Editing a nanobody against the transporter subunit WtpC

The surface this nanobody covered on WtpC was a mix of strands, loops and helices, with hydrophobic side chains lying among polar and charged ones. WtpC is the ATP-binding protein of a molybdate/tungstate importer, here from an archaeon of the TACK group.

The target sequence: MKAVEVRGLSKEYSGRLVLRDVTFDVHEGEFFVLLGPNGSGKTTLLRILDLLEEPTAGKVFFEGEEVDYSKERATLRRKIGMVFQQTVLFDMSVFDNVAYPLKIRGDLAKAEIERKVARVLEDVELRGFERKNALSLSGGEAQRVALAQALVAEPKLLLLDEPTANLDPKNVSIVEGILSRLNREKKTTVIMTTHNMFQAERLAHRVALLNEGEIRAIGSFRDVFGYQSRLI

The starting nanobody: EVQLVESGGGLVQPGGSLTLSCAASGFIFIALYMAWYRQAPGKKRELVAGISAGGSTNYDDSVKGRFTISRDNAKNSVYLQMNSLRAEDTAVYYCARLGVDPDGGIFEVWGQGTLVTVSS

A model of the two together, with the target as the first chain:
Amino acid sequence: MKAVEVRGLSKEYSGRLVLRDVTFDVHEGEFFVLLGPNGSGKTTLLRILDLLEEPTAGKVFFEGEEVDYSKERATLRRKIGMVFQQTVLFDMSVFDNVAYPLKIRGDLAKAEIERKVARVLEDVELRGFERKNALSLSGGEAQRVALAQALVAEPKLLLLDEPTANLDPKNVSIVEGILSRLNREKKTTVIMTTHNMFQAERLAHRVALLNEGEIRAIGSFRDVFGYQSRLI
Amino acid sequence: EVQLVESGGGLVQPGGSLTLSCAASGFIFIALYMAWYRQAPGKKRELVAGISAGGSTNYDDSVKGRFTISRDNAKNSVYLQMNSLRAEDTAVYYCARLGVDPDGGIFEVWGQGTLVTVSS
Repeated sequence: MKAVEVRGLSKEYSGRLVLRDVTFDVHEGEFFVLLGPNGSGKTTLLRILDLLEEPTAGKVFFEGEEVDYSKERATLRRKIGMVFQQTVLFDMSVFDNVAYPLKIRGDLAKAEIERKVARVLEDVELRGFERKNALSLSGGEAQRVALAQALVAEPKLLLLDEPTANLDPKNVSIVEGILSRLNREKKTTVIMTTHNMFQAERLAHRVALLNEGEIRAIGSFRDVFGYQSRLI
Repeated sequence: EVQLVESGGGLVQPGGSLTLSCAASGFIFIALYMAWYRQAPGKKRELVAGISAGGSTNYDDSVKGRFTISRDNAKNSVYLQMNSLRAEDTAVYYCARLGVDPDGGIFEVWGQGTLVTVSS
């Protein structure tokens, strides 16, 4: 079953075409990686999938239903978690940062919010961090708080825009482990962007190579990179 | 340090043929998607043909059946065979390539272009 389908998607800013007739799908429970150089259109595509921006042309389907960008989208947005490359946390506790998406819904009891936050902090290996000030965290801890924030409402789809680009190798490994576990054990559907081919090889079920706003190849890592993907 | 050098451009009559070549100089750890783009005077740069690392090809509709892209992995080169040339094919043709550095980072490099003029 398709979690997301994109058909003929184009996006233009002031006459400059950033995405050009992009077509692909993502299956439920898939770890799907958009791979490409900087400036290829990866972030723009994720913003459209996160319902932050309307495409210039083409269609997006979520769980088989066409997205109507002209209508209310709050119900769909609740099903989508998003992590941006640059982490921005509020000057408040870890708990308050992670709880924010649940509090703005206004329909959960305090005790239930506490349980959900505790669970998601465990999932990102930050058990016990609830009372720490978010601005005192290391970069790796801050990124895992951002991930917890995106996950706390239990989204159907997790969007990750270069989620490890600013992390040292140890923290890259930790975050990759968390993402792989969430996808494997909880069947969370993931769309992640990266410019790093080795990261795509480690994580992806399928890869789409995005270049100059177009999908150049799509399939398993082996399908896209062939023999040369194996070093020398 | 990595440079792409196009060759094979020139003046040709309508209905004629040309073969464009693109070779890399400098170090490329892994070569990926390779493509030819063109830019006619007063127009935006557009994709003409591309070829993936696995050999899959794609073409702009305006050149299908007339142009053929191929690659020689041993020479790290890409070619564009252009047949049945028309006046509207007149443009500067650019080679572009995605590559991978030793740390796994994907980058893009462009050639300087070669002029193809189709005129009687």

Every structure and every effect on binding described here was computed, not measured. Each variant was made from the best design so far, called the parent, and compared with it. Residues are numbered sequentially along each chain rather than by an antibody scheme.

The first variant carried G104R in CDR3, and the modelled interaction got much weaker. The binder's G104 had formed a backbone-to-backbone hydrogen bond with the target's M197, but with arginine there was no reliable binding pose. A backbone that approaches so closely may leave no room for a long side chain, or may need glycine's flexibility.

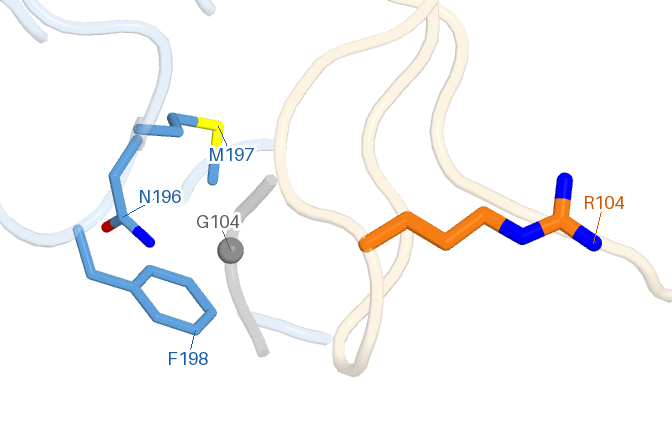
G104R beside the target's N196, M197 and F198, with the old residue in gray, the new one in orange and the target's residues in blue. Here and below, any dashes link polar atoms that lie close in one sampled model; the text goes by what most predictions agree on, which may be fewer bonds.

Pairing L98Y with I106V, both in CDR3, was predicted to be very damaging. In the parent, L98 lay against the target's P37, L209 and N211, while I106 nestled among the target's L35, G36, P37, H195 and M197. The variant could not be placed with confidence. Tyrosine may have been too bulky, though this comparison could not separate the two edits.

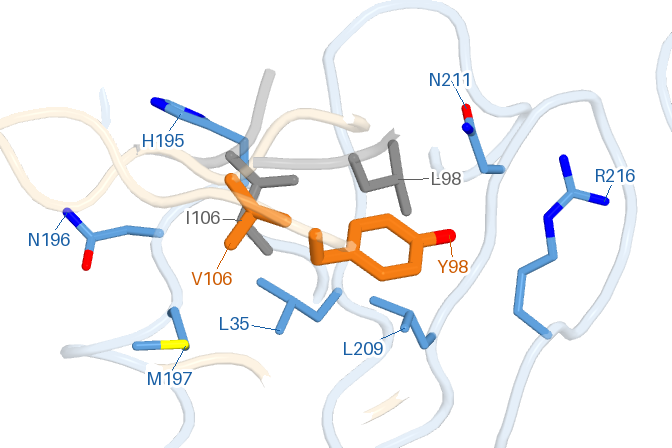
L98Y and I106V, with target residues including L35, H195, L209 and N211.

The next variant combined F29S and A31P in CDR1 with F107I and E108L in CDR3, and its modelled interaction was far weaker. The binder's F29, A31 and F107 had only grazed the target, whereas E108 hydrogen-bonded to the target's N211. No dependable pose emerged. Leucine cannot make that bond, and proline could have distorted CDR1, but any of the edits might have contributed.

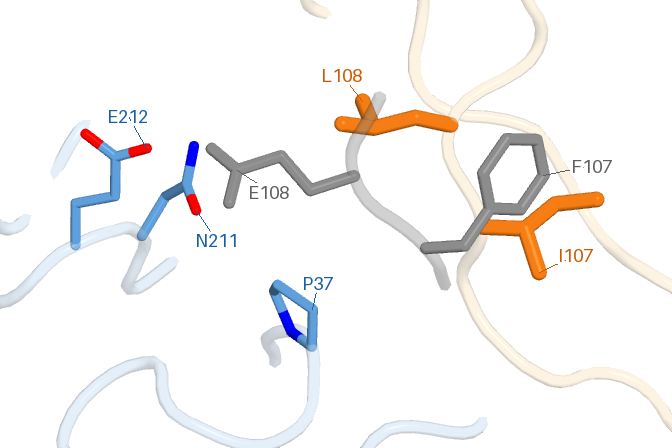
F107I and E108L near the target's P37, N211 and E212.

With L32I in CDR1 and S52T in CDR2, the modelled interaction got much stronger. The binder's I32 kept leucine's contact with the target's F225 and also reached M197. Where S52 had made no consistent contact, T52 rested on the target's V224 and hydrogen-bonded to its backbone, a dual role suited to threonine's methyl and hydroxyl groups. Elsewhere, the binder's Y33, Y37 and L47 gained contacts with the target's L209, N211 and R216, respectively, while I106 lost touch with the target's G36. Neither edit could be credited alone, and both passed into the new parent.

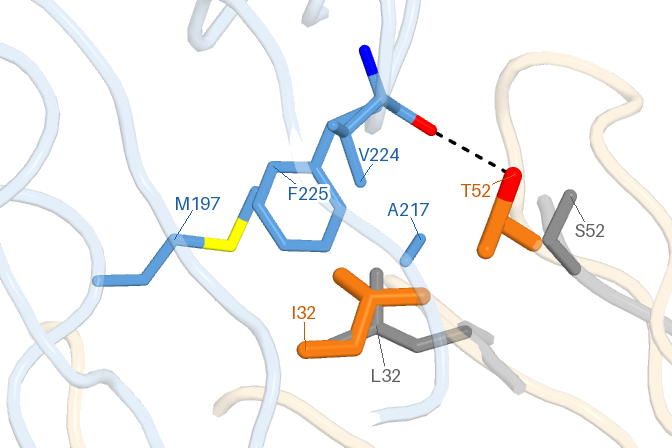
L32I and S52T with the target's M197, A217, V224 and F225.

A53S, one position further along CDR2, was predicted to be advantageous. Alanine had simply leaned on the target's F225. Serine kept that contact and added hydrogen bonds to the backbone of F225 and to the target's Q228, so the gain probably came from fitting a hydroxyl into nearly the same space. This variant became the parent.

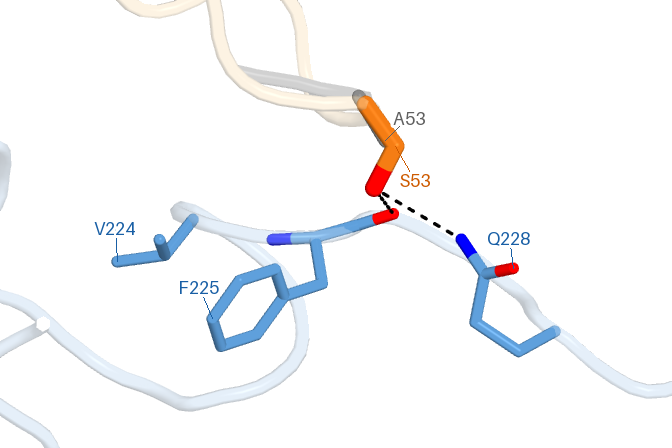
A53S beside the target's V224, F225 and Q228.

The CDR1 edit I30G was predicted to be tolerated, with no clear change. The binder's I30 had rested on the target's L231, which glycine hardly reached, and the hydrogen bond from S53 to the target's Q228 also disappeared. Neither contact seemed essential in this setting. The parent kept I30.

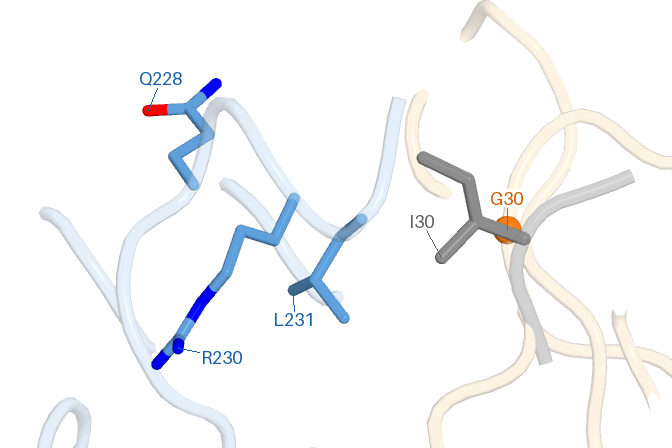
I30G near the target's Q228, R230 and L231.

E108Q in CDR3 made the modelled interaction much weaker. The parent's E108 hydrogen-bonded to the target's N211 but sat near the like charge of the target's E212. Glutamine might have been expected to keep the bond and relieve the repulsion, yet the variant had no trustworthy pose. The contacts did not explain this result.

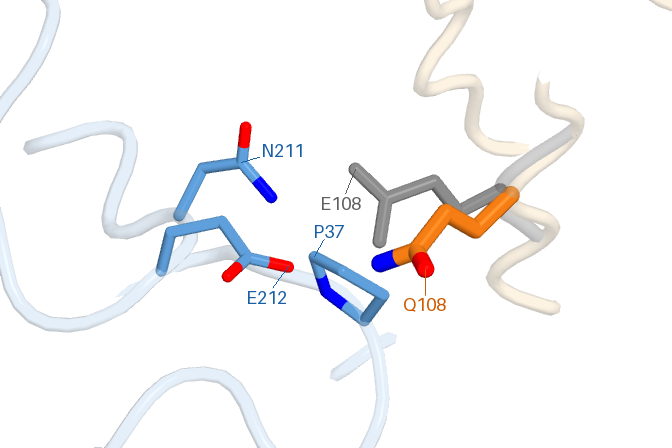
E108Q with the target's P37, N211 and E212.

Y33E in CDR1, together with G105D in CDR3, was predicted to be severely damaging. The binder's Y33 had lain against the target's L209 and R216 and hydrogen-bonded to the latter, while G105 only brushed the target's H195 and N196. The variant found no settled position. Losing the aromatic ring was one plausible cause, and placing new charges at the interface was another.

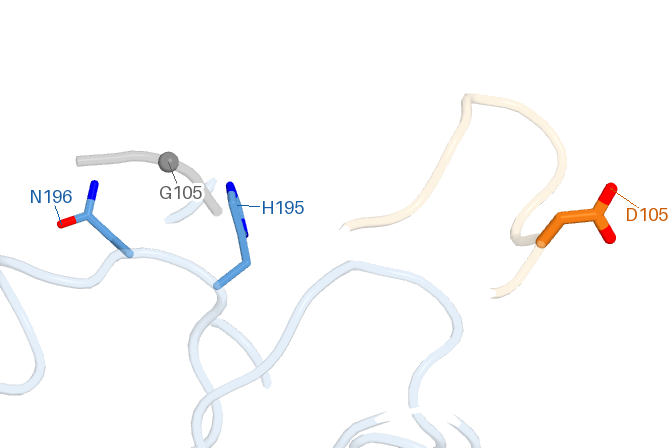
G105D next to the target's H195 and N196.

On its own, I106V left the modelled interaction about as strong as before. Like isoleucine, valine touched the target's L35, P37 and H195 and made a backbone-to-backbone hydrogen bond with H195. The parent stayed unchanged, but the result pointed to L98Y as the likelier culprit in the earlier pair.

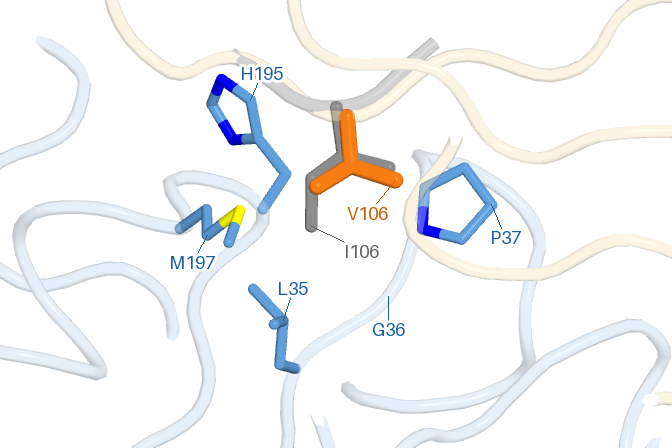
I106V among the target's L35, G36, P37, H195 and M197.

When Y33W accompanied I106V, the modelled interaction became far weaker. No reliable pose remained to show what happened to the contacts with the target's L209, R216 or H195. Since valine alone had been tolerated, the larger ring at binder position 33 seemed a poor fit in this context.

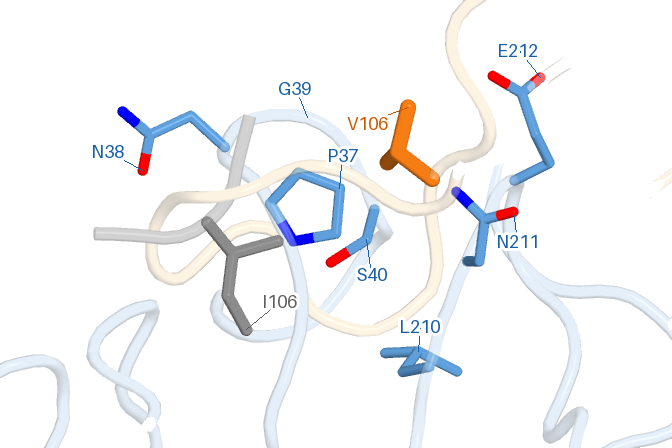
I106V, with target residues including P37, N38, N211 and E212.

Another variant took Y33W and I106V and added S56I in CDR2 and G105T in CDR3, a combination predicted to be advantageous. The binder's W33 lay against the target's L209 and R216, without tyrosine's hydrogen bond, and V106 preserved isoleucine's contacts. I56 settled onto the target's A217 and V224, and T105 onto the target's H195, where serine and glycine had only skimmed the surface. In CDR1, F29 gained contact with the target's F198 and R230, and I30 traded the target's L231 for M197.

S56I and G105T, singly or together, had therefore reversed the previous outcome, perhaps because extra packing steadied a pose that could accommodate tryptophan. All four edits were carried into the new parent.

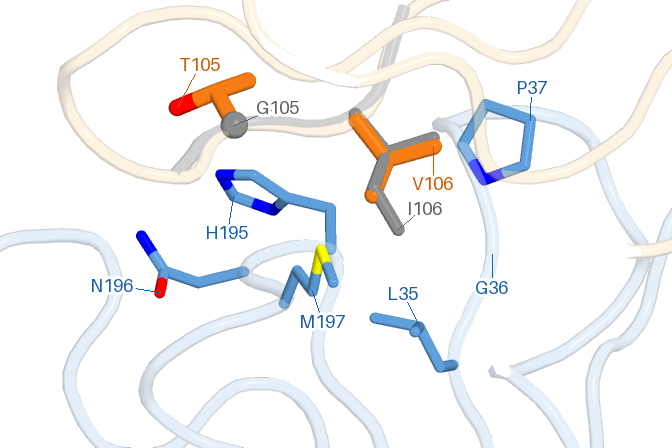
G105T and I106V, with target residues including L35, P37, H195 and N196.

F29W in CDR1 plus E108T in CDR3 weakened the modelled interaction. The parent's F29 had lain against the target's F198 and R230 and shared a backbone hydrogen bond with the target's L231, but tryptophan held no lasting contact. The shorter T108 lost the hydrogen bond to the target's N211 and scarcely reached it. Either loss could have accounted for the decline.

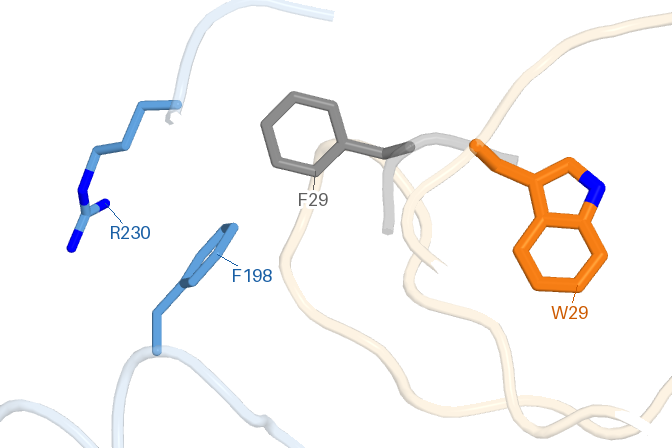
F29W beside the target's F198 and R230.

The set of I30Y, I56F, V100F and V106M, spanning all three CDRs, was predicted to be highly damaging. The nanobody shifted on the target, and Y30 kept neither of isoleucine's contacts with the target's M197 and Q228. Binder position 56 moved from the target's A217 and V224 to H195, position 100 from M197 to R216, and position 106 from the patch around H195 to A217. Each edit introduced a larger or longer side chain, and together they probably no longer fitted the original arrangement.

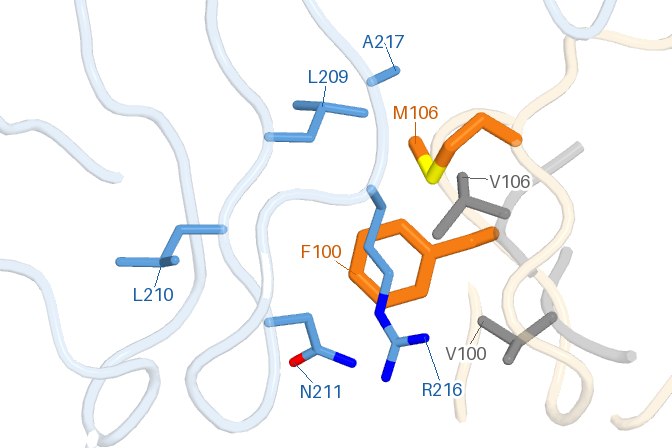
V100F and V106M, with target residues including L209, R216 and A217.

Combining S53A and I56N in CDR2 with P102E and V106I in CDR3 gave a much weaker modelled interaction. The binder's A53 still touched the target's F225 but lost serine's hydrogen bonds, and N56 kept contact with the target's A217 but not V224. E102, like proline, hardly met the target's F198, while I106 added a contact with the target's G36. CDR1 also lost packing against the target's F198, R230 and M197. Given the earlier single edits, the CDR2 changes were likelier causes than V106I, although removing proline could also have loosened CDR3.

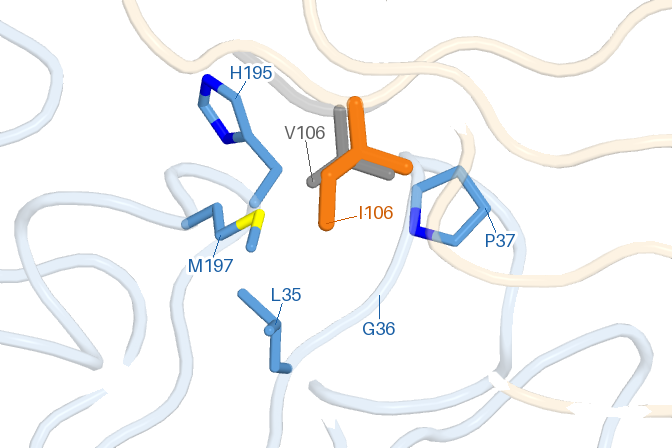
V106I among the target's L35, G36, P37, H195 and M197.

The best design overall thus carried L32I, Y33W, S52T, A53S, S56I, G105T and I106V. Its modelled interaction was much stronger than that of the starting nanobody, and its interface was predicted with confidence.

The final sequence: EVQLVESGGGLVQPGGSLTLSCAASGFIFIAIWMAWYRQAPGKKRELVAGITSGGITNYDDSVKGRFTISRDNAKNSVYLQMNSLRAEDTAVYYCARLGVDPDGTVFEVWGQGTLVTVSS

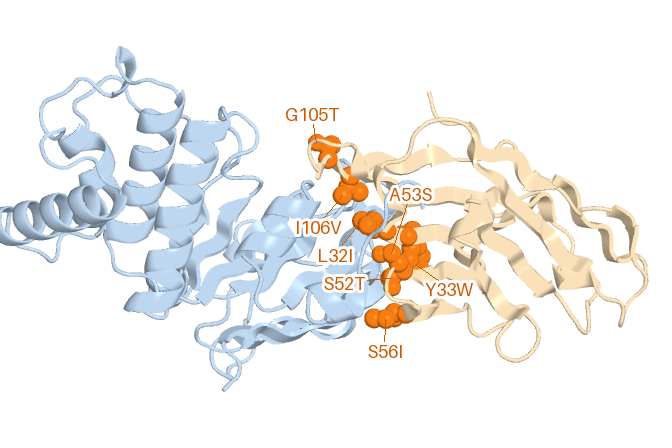
The final complex, with the target in pale blue, the binder in pale orange and the side chains that differ from the start as orange spheres.

Taken together, the predictions favored compact side chains around the target's V224 and F225: isoleucine at binder positions 32 and 56, and small hydroxyl-bearing residues at 52 and 53 to bond with the target's backbone. They also favored a CDR3 whose backbone ran close along the target's H195 to M197, with glycine at binder position 104, valine or isoleucine at 106, and modest hydrophobic residues at 98 and 100. The best design kept F29 against the target's F198, and E108 bonded to the target's N211 despite the neighboring negative charge. An aromatic ring at binder position 33 covered the target's L209 and R216, though tryptophan was favored only in the company of I56 and T105.

The changes to avoid, by these predictions, were replacing the binder's E108 and putting arginine at 104. Variants with bulky rings at 29, 30, 56, 98 or 100, or new acidic residues at 33, 102 or 105, also fared poorly, although those edits were only ever tried alongside others.